Side-chain swaps in a minibinder for an anti-sigma factor antagonist

The starting design is a 92-residue, four-helix minibinder modelled against an anti-sigma factor antagonist from Actinomycetota. All structures and outcomes here come from computation, not from an assay.

Starting design: SVHVLTKAEQRAFAEKLVAVMLDGPLTPELLAVKEVGARLIYTLMSIPDLEARIAKLERKKAEATSPEIIALAEMAIRVAREVLAQKRAEAQ

Target: MPPEFALTEDALDAERHVVAVRGEIDLFTAPELKQKLTDAIEGGKTRIVVDLSDTTFLDSTALGVLIGAVKRLRSRDGALVIVNVDQNIAKTFEITGLDQIFTILPERQAAISALDAEHTSS

Folding the sequences together gives this model.
Amino acid sequence: MPPEFALTEDALDAERHVVAVRGEIDLFTAPELKQKLTDAIEGGKTRIVVDLSDTTFLDSTALGVLIGAVKRLRSRDGALVIVNVDQNIAKTFEITGLDQIFTILPERQAAISALDAEHTSS
Amino acid sequence: SVHVLTKAEQRAFAEKLVAVMLDGPLTPELLAVKEVGARLIYTLMSIPDLEARIAKLERKKAEATSPEIIALAEMAIRVAREVLAQKRAEAQ
Repeated sequence: MPPEFALTEDALDAERHVVAVRGEIDLFTAPELKQKLTDAIEGGKTRIVVDLSDTTFLDSTALGVLIGAVKRLRSRDGALVIVNVDQNIAKTFEITGLDQIFTILPERQAAISALDAEHTSS
Repeated sequence: SVHVLTKAEQRAFAEKLVAVMLDGPLTPELLAVKEVGARLIYTLMSIPDLEARIAKLERKKAEATSPEIIALAEMAIRVAREVLAQKRAEAQ
């Protein structure tokens, strides 16, 4: 059976958070992802990992949610790092040019380690 | 219409995505940007995967009650069908 959409969260500490997505993120499921990210940011998280390791599809609405989260975090001197190893997901980022915008790493632990390095002052 | 963007076009599209409020109200301008994104993504898909995507979109649209979700689904289905027709013509 295809994997059902599911979100899980891990509040690493007061500032760092993980949201993991299983299945497809599209116009029907992106609002749930948006809500989780918005709640985490408004609750004080400034460094977020979005783990797409079990994600099988992204559409343009999903990309919009991720872009919105990056913008909100950057305005707070924070960071968002994406975990992905799937070739099809990587092509989606590449064809849209968003691989030049997002920090994308192959493993969750590497992404967590990178969170402090990816926030930038501007 | 170009299915595969150059690196410069990819950068320009990414800059447009960052510049607009993609998670704000669904204006005609935002819908148009989402349509470009949908076309790029569907062009990457195989014919069988795109057929399955269309079937899912139709099923989920039938269950939807939000006018915004219905409008997005209608755009997505239209674009997916256009891309599918193009892919079928090219596959011979």

Binder helix 1 lies against target I67 and T96 to L98, and the following loop reaches target K34, K71 and R72. Helix 2 covers target F57, S60 and I95. Helices 3 and 4 meet target L27, F28 and the acidic E24 and D26. Each variant makes swaps in the template, the best design so far. Swapped residues belong to the binder, and the partners they touch belong to the target.

What does I41->R + R53->E do? I41 rests on target F57, D59, S60 and T92, while R53 touches F57 and forms salt bridges with E24 and D26. The variant probably underperforms the template by far. It cannot be placed confidently, plausibly because one swap buries a charge and the other sets an acid against acids.

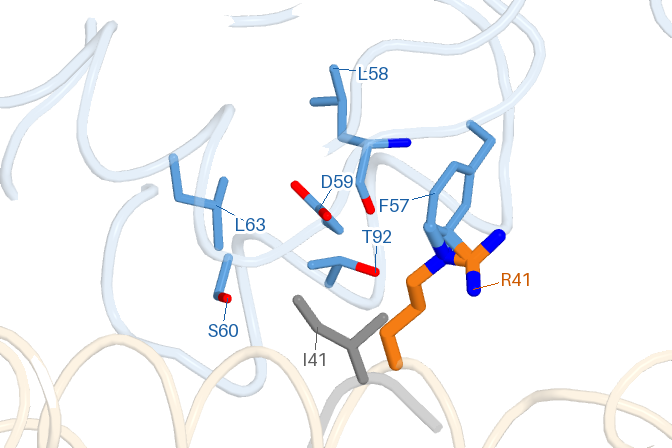
I41->R near target F57, D59, S60 and T92, with the old side chain gray, the new one orange and target residues blue. Dashes in these pictures mark polar contacts in a single prediction; only those that persist from model to model count as bonds in the text.

How does Q10->H + A19->N bind? Q10 grazes target E94 to G97, and A19 grazes K71. It is predicted to bind more weakly than the template. H10 lies against I95 and hydrogen-bonds to its backbone, while N19 stays marginal, so these contacts do not explain the loss.

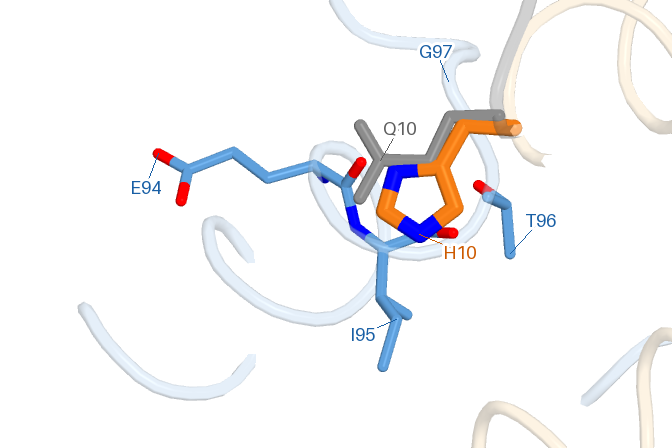
Q10->H beside target E94 to G97.

Might L17->I + K60->N bind more poorly? L17 sits on target I67 and L98, and K60 on F28. Yes, much poorer binding is expected. N60 still meets F28, but I17 only skims its partners, suggesting that a side chain branching near the backbone fits this hydrophobic patch badly.

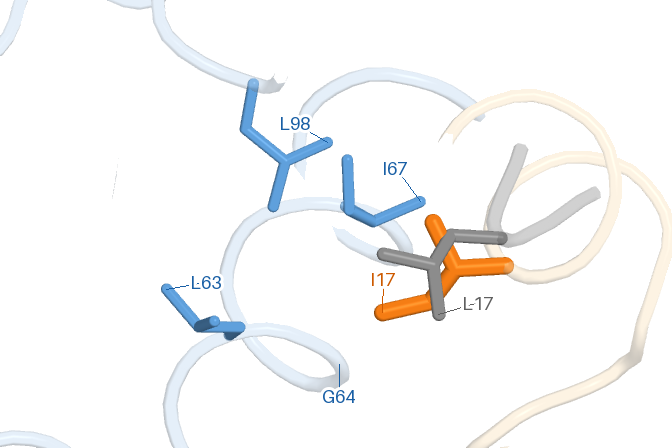
L17->I among target L63, G64, I67 and L98.

How does I41->L + K60->L affect the binder? I41 covers target F57, D59, S60 and T92, and K60 leans on F28. It probably falls far below the template. No reliable placement emerges. Position 41 may need isoleucine's exact shape, though the second swap could share the blame.

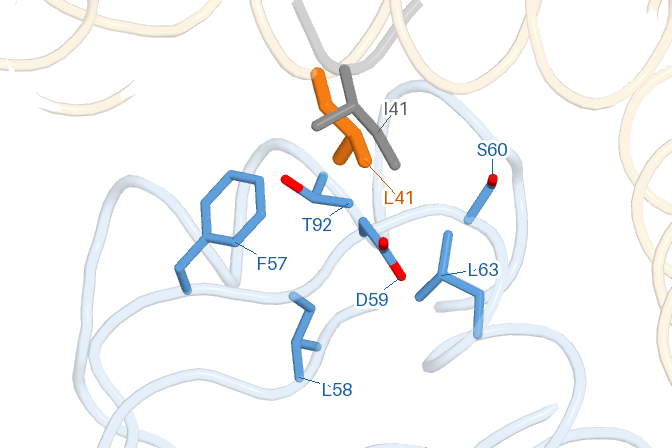
I41->L near target F57, D59, S60 and T92.

How well does F13->H + K60->W bind? F13 contacts target T96, and K60 contacts F28. Predicted binding is far weaker than the template's. W60 keeps F28, but binder L57 loses it and H13 has no lasting partner. Both a polar ring at 13 and crowding at 60 may hurt.

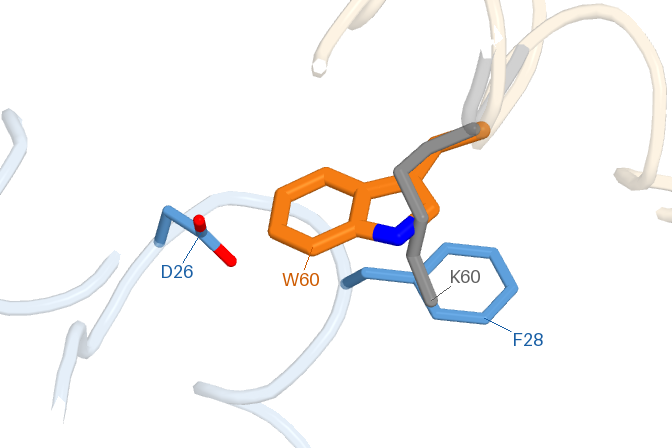
K60->W beside target D26 and F28.

Could K56->R + I69->F weaken binding? K56 pairs with target E24 and D26, and I69 touches L27 and F28. Yes, weaker binding is expected. R56 keeps both salt bridges, while F69 holds only L27, and binder K34 and I41 lose target S60. The bulky ring may shift how the binder sits.

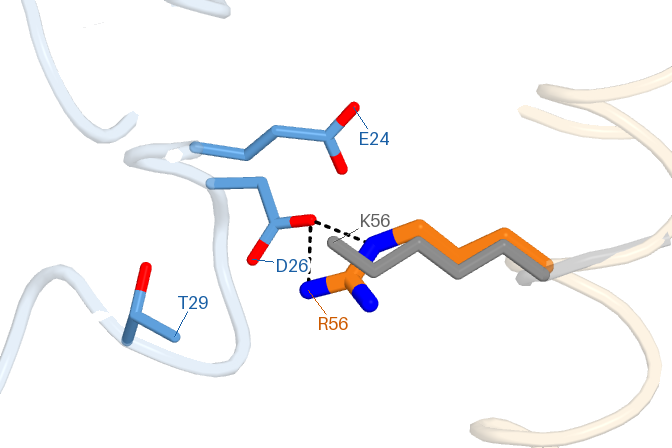
K56->R with target E24, D26 and T29.

What is the effect of A14->L + K34->Y? A14 touches target G97, and binder K34 has a backbone hydrogen bond with target S60. The variant probably outperforms the template by a wide margin, and it replaces it. L14 adds L98, while Y34 keeps the bond and lies across S60 and T61. Broader packing is a likely reason, though neither swap is tested alone.

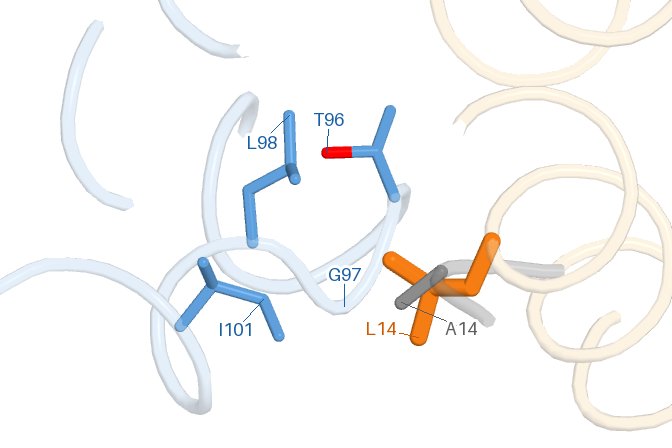
A14->L near target T96, G97, L98 and I101.

How does L22->S + Y34->S bind? L22 touches target I67 and has a backbone hydrogen bond with target K34, while Y34 covers S60 and T61. It is predicted to bind more weakly than the new template. Both serines keep the backbone bonds but lose the packing, which suggests that those bonds alone are not enough.

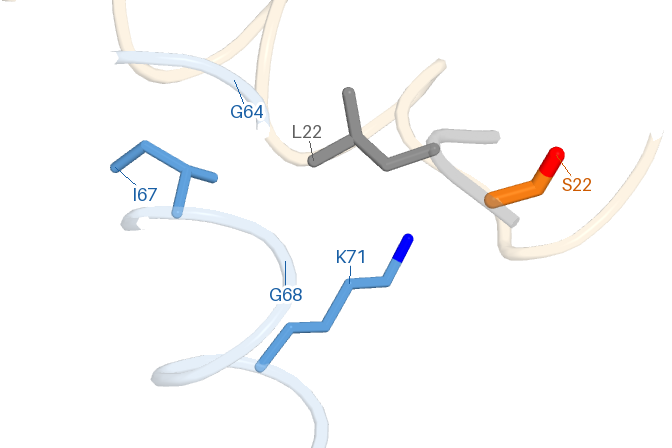
L22->S near target G64, I67, G68 and K71.

Might K61->R + A73->S bind less well? K61 brushes target F28, and A73 brushes L27 and F28. No, binding is expected to be similar. R61 has no consistent partner and S73 remains peripheral, so probably little is at stake.

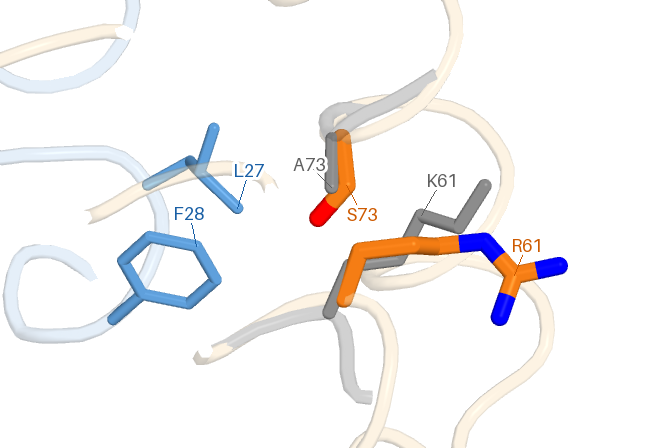
K61->R + A73->S with target L27 and F28.

How does L14->A + L40->M fare? L14 meets target G97 and L98, and L40 meets I95 and T96. It probably outperforms the template, and both swaps are carried forward. The restored A14 keeps only G97, M40 retains both partners, and binder L17 gains target G64. Flexible methionine may fit the target helix better, though the contacts do not settle this.

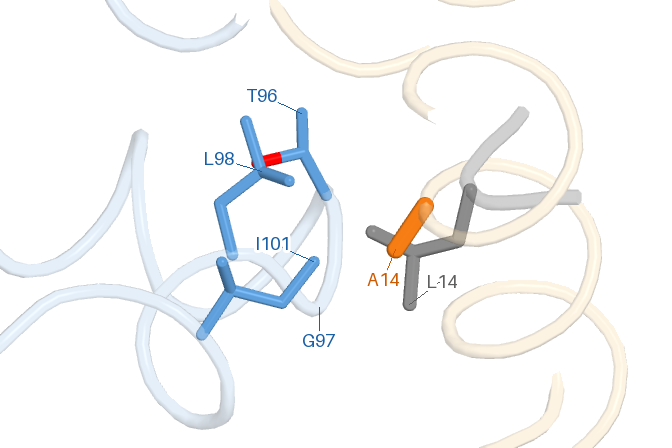
L14->A near target T96, G97, L98 and I101.

How tightly does Q10->R + K60->R bind? Q10 now rests on target I95, and K60 on F28. It is predicted to bind about as the template does, so the template stays. The arginines keep both contacts, presumably through their long hydrocarbon stems.

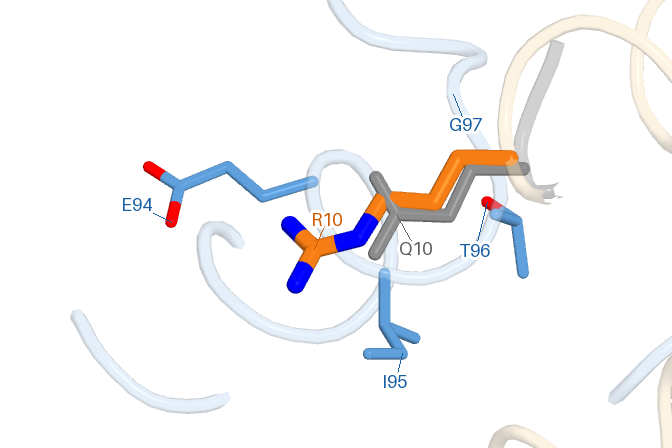
Q10->R beside target E94 to G97.

Could K56->R + K61->W bind more poorly? K56 bridges to target E24 and D26, while K61 hardly reaches F28. No, similar binding is expected. R56 preserves the bridges and W61 stays at the margin, suggesting that either positive side chain serves at 56.

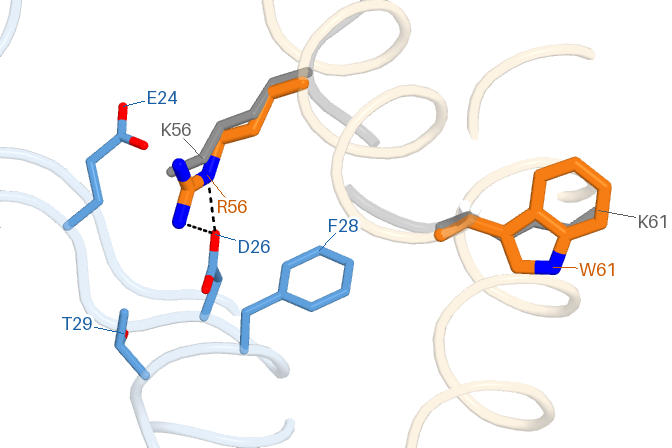
K56->R + K61->W with target E24, D26 and F28.

What follows from F13->L + L44->Q? F13 lies on target T96, and L44 on K91 and I95. The variant probably underperforms the template. L13 keeps T96, but Q44 loses K91, binder A14 loses target G97, and binder L17 loses target L63 and G64. A smaller residue at 13, a polar one at 44, or both may loosen the packing.

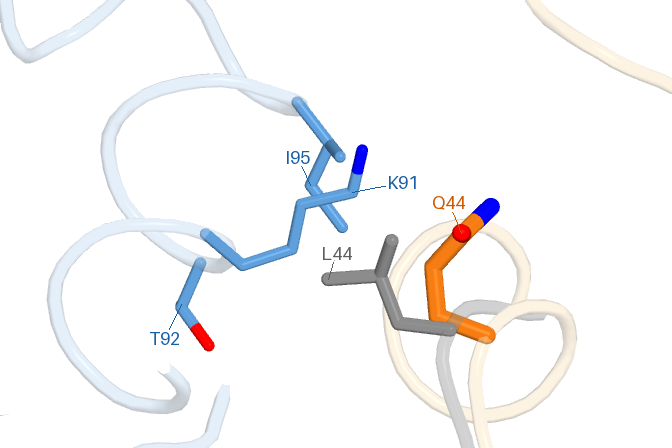
L44->Q against target K91, T92 and I95.

How does L22->T + A38->Y bind? L22 contacts target K34, G64 and I67, while A38 just reaches S60. Predicted binding is about level with the template. T22 lets go, but binder M21 takes over G64 and I67, and Y38 covers D59 to T61 with a hydrogen bond to D59. Gains and losses may cancel.

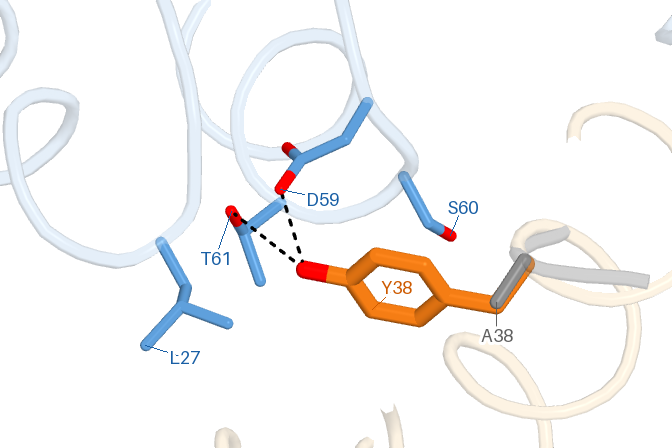
A38->Y near target L27, D59, S60 and T61.

Might L22->Q + L44->F weaken binding? L22 meets target K34, G64 and I67, and L44 meets K91 and I95. No, the prediction is little changed. F44 keeps both partners, and as Q22 disengages, binder M21 again fills in, which may explain the loop's tolerance.

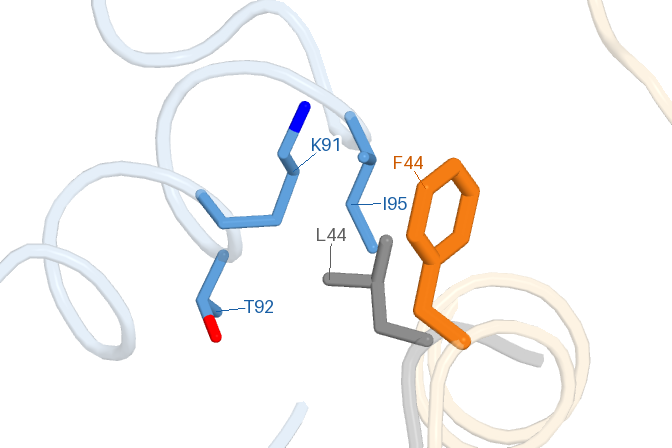
L44->F against target K91, T92 and I95.

How does K16->R + A19->R affect the binder? K16 has no regular target partner, and A19 skims K71. It probably matches the template. Neither arginine engages further, so both positions seem peripheral.

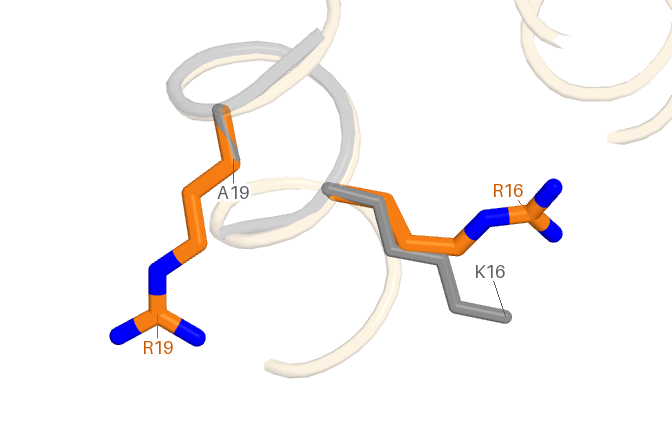
K16->R + A19->R, with no target residue close enough to draw.

How well does Q10->R + I69->Q bind? Q10 touches target I95, and I69 touches L27 and F28. Modelled binding is about the same as the template's. R10 keeps I95, Q69 keeps only L27, and binder A73 settles onto L27. The contact between position 69 and target F28 appears dispensable.

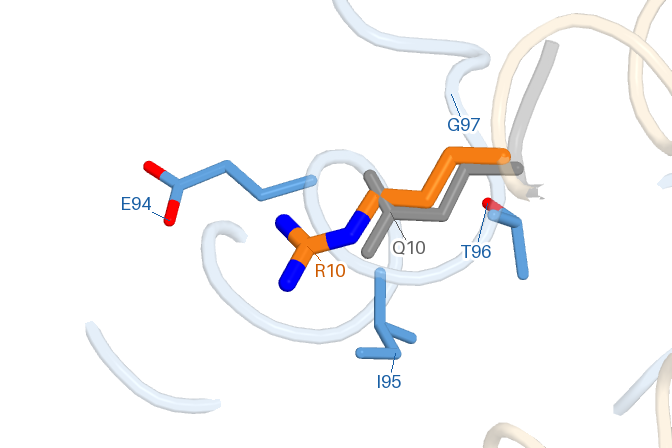
Q10->R near target E94 to G97.

Could F13->Y + A19->T bind less well? F13 rests on target T96, and A19 grazes K71. No, comparable binding is expected. Both contacts persist, probably because tyrosine preserves the aromatic ring and T19 stays at the edge.

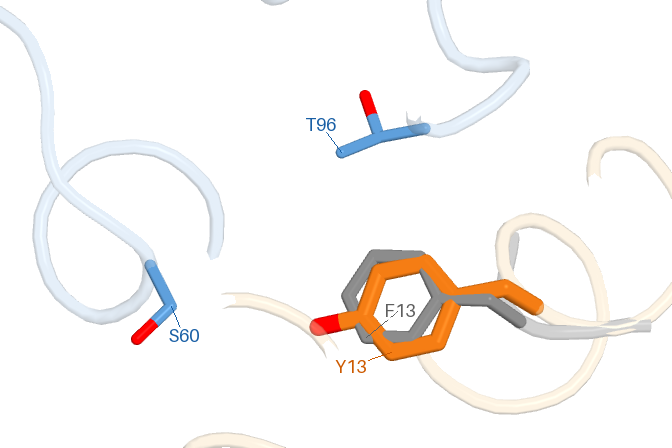
F13->Y with target S60 and T96.

What does A38->S + K60->R do? A38 brushes target S60, and K60 leans on F28. It probably matches the template. R60 keeps F28, and S38 adds a hydrogen bond to S60 that may merely replace one with water.

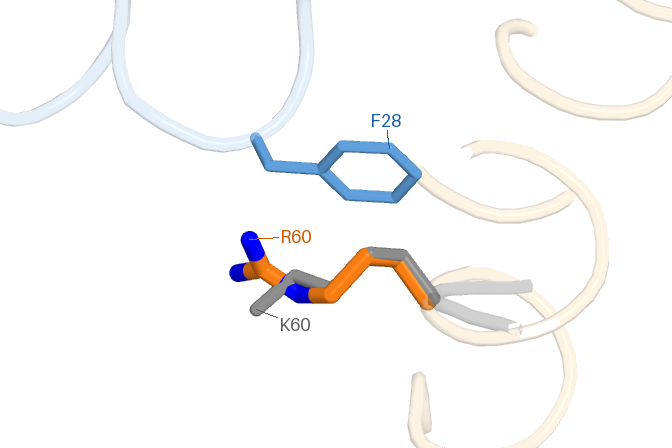
K60->R beside target F28.

The best design overall is the start with K34->Y + L40->M, and it is predicted to bind far better than the start, with a confidently modelled interface.

Final design: SVHVLTKAEQRAFAEKLVAVMLDGPLTPELLAVYEVGARMIYTLMSIPDLEARIAKLERKKAEATSPEIIALAEMAIRVAREVLAQKRAEAQ

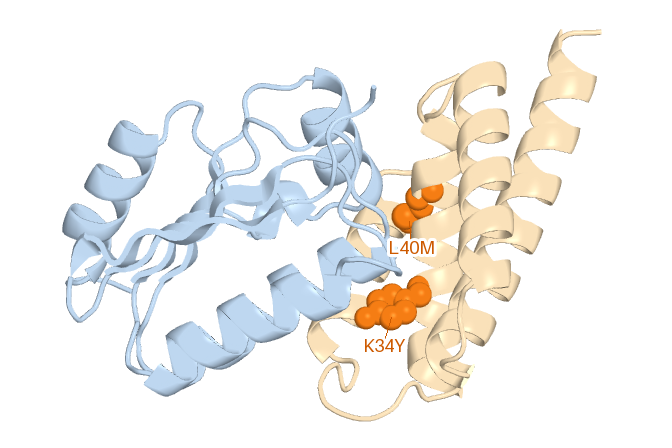
The final complex, with the target pale blue, the binder pale orange and the changed side chains, Y34 and M40, as orange spheres.

For this target, the predictions favor closely fitted hydrophobic side chains: binder I41 on target F57 and T92, L17 on I67, phenylalanine or tyrosine at 13 on T96, and leucine or phenylalanine at 44 on K91 and I95. They also favor binder Y34 over target S60 and T61, M40 against I95 and T96, and positive residues at 53 and 56 facing E24 and D26. Lysine or arginine suits position 60 beside target F28.

Because the swaps come in pairs, these individual preferences are inferences. The predictions argue against charge or altered branching at 41, isoleucine at 17, an acid at 53, histidine at 13, serine at 34 and a bulky ring at 69. Binder positions 16, 38, 61 and 73 accept the swaps tried with little predicted effect.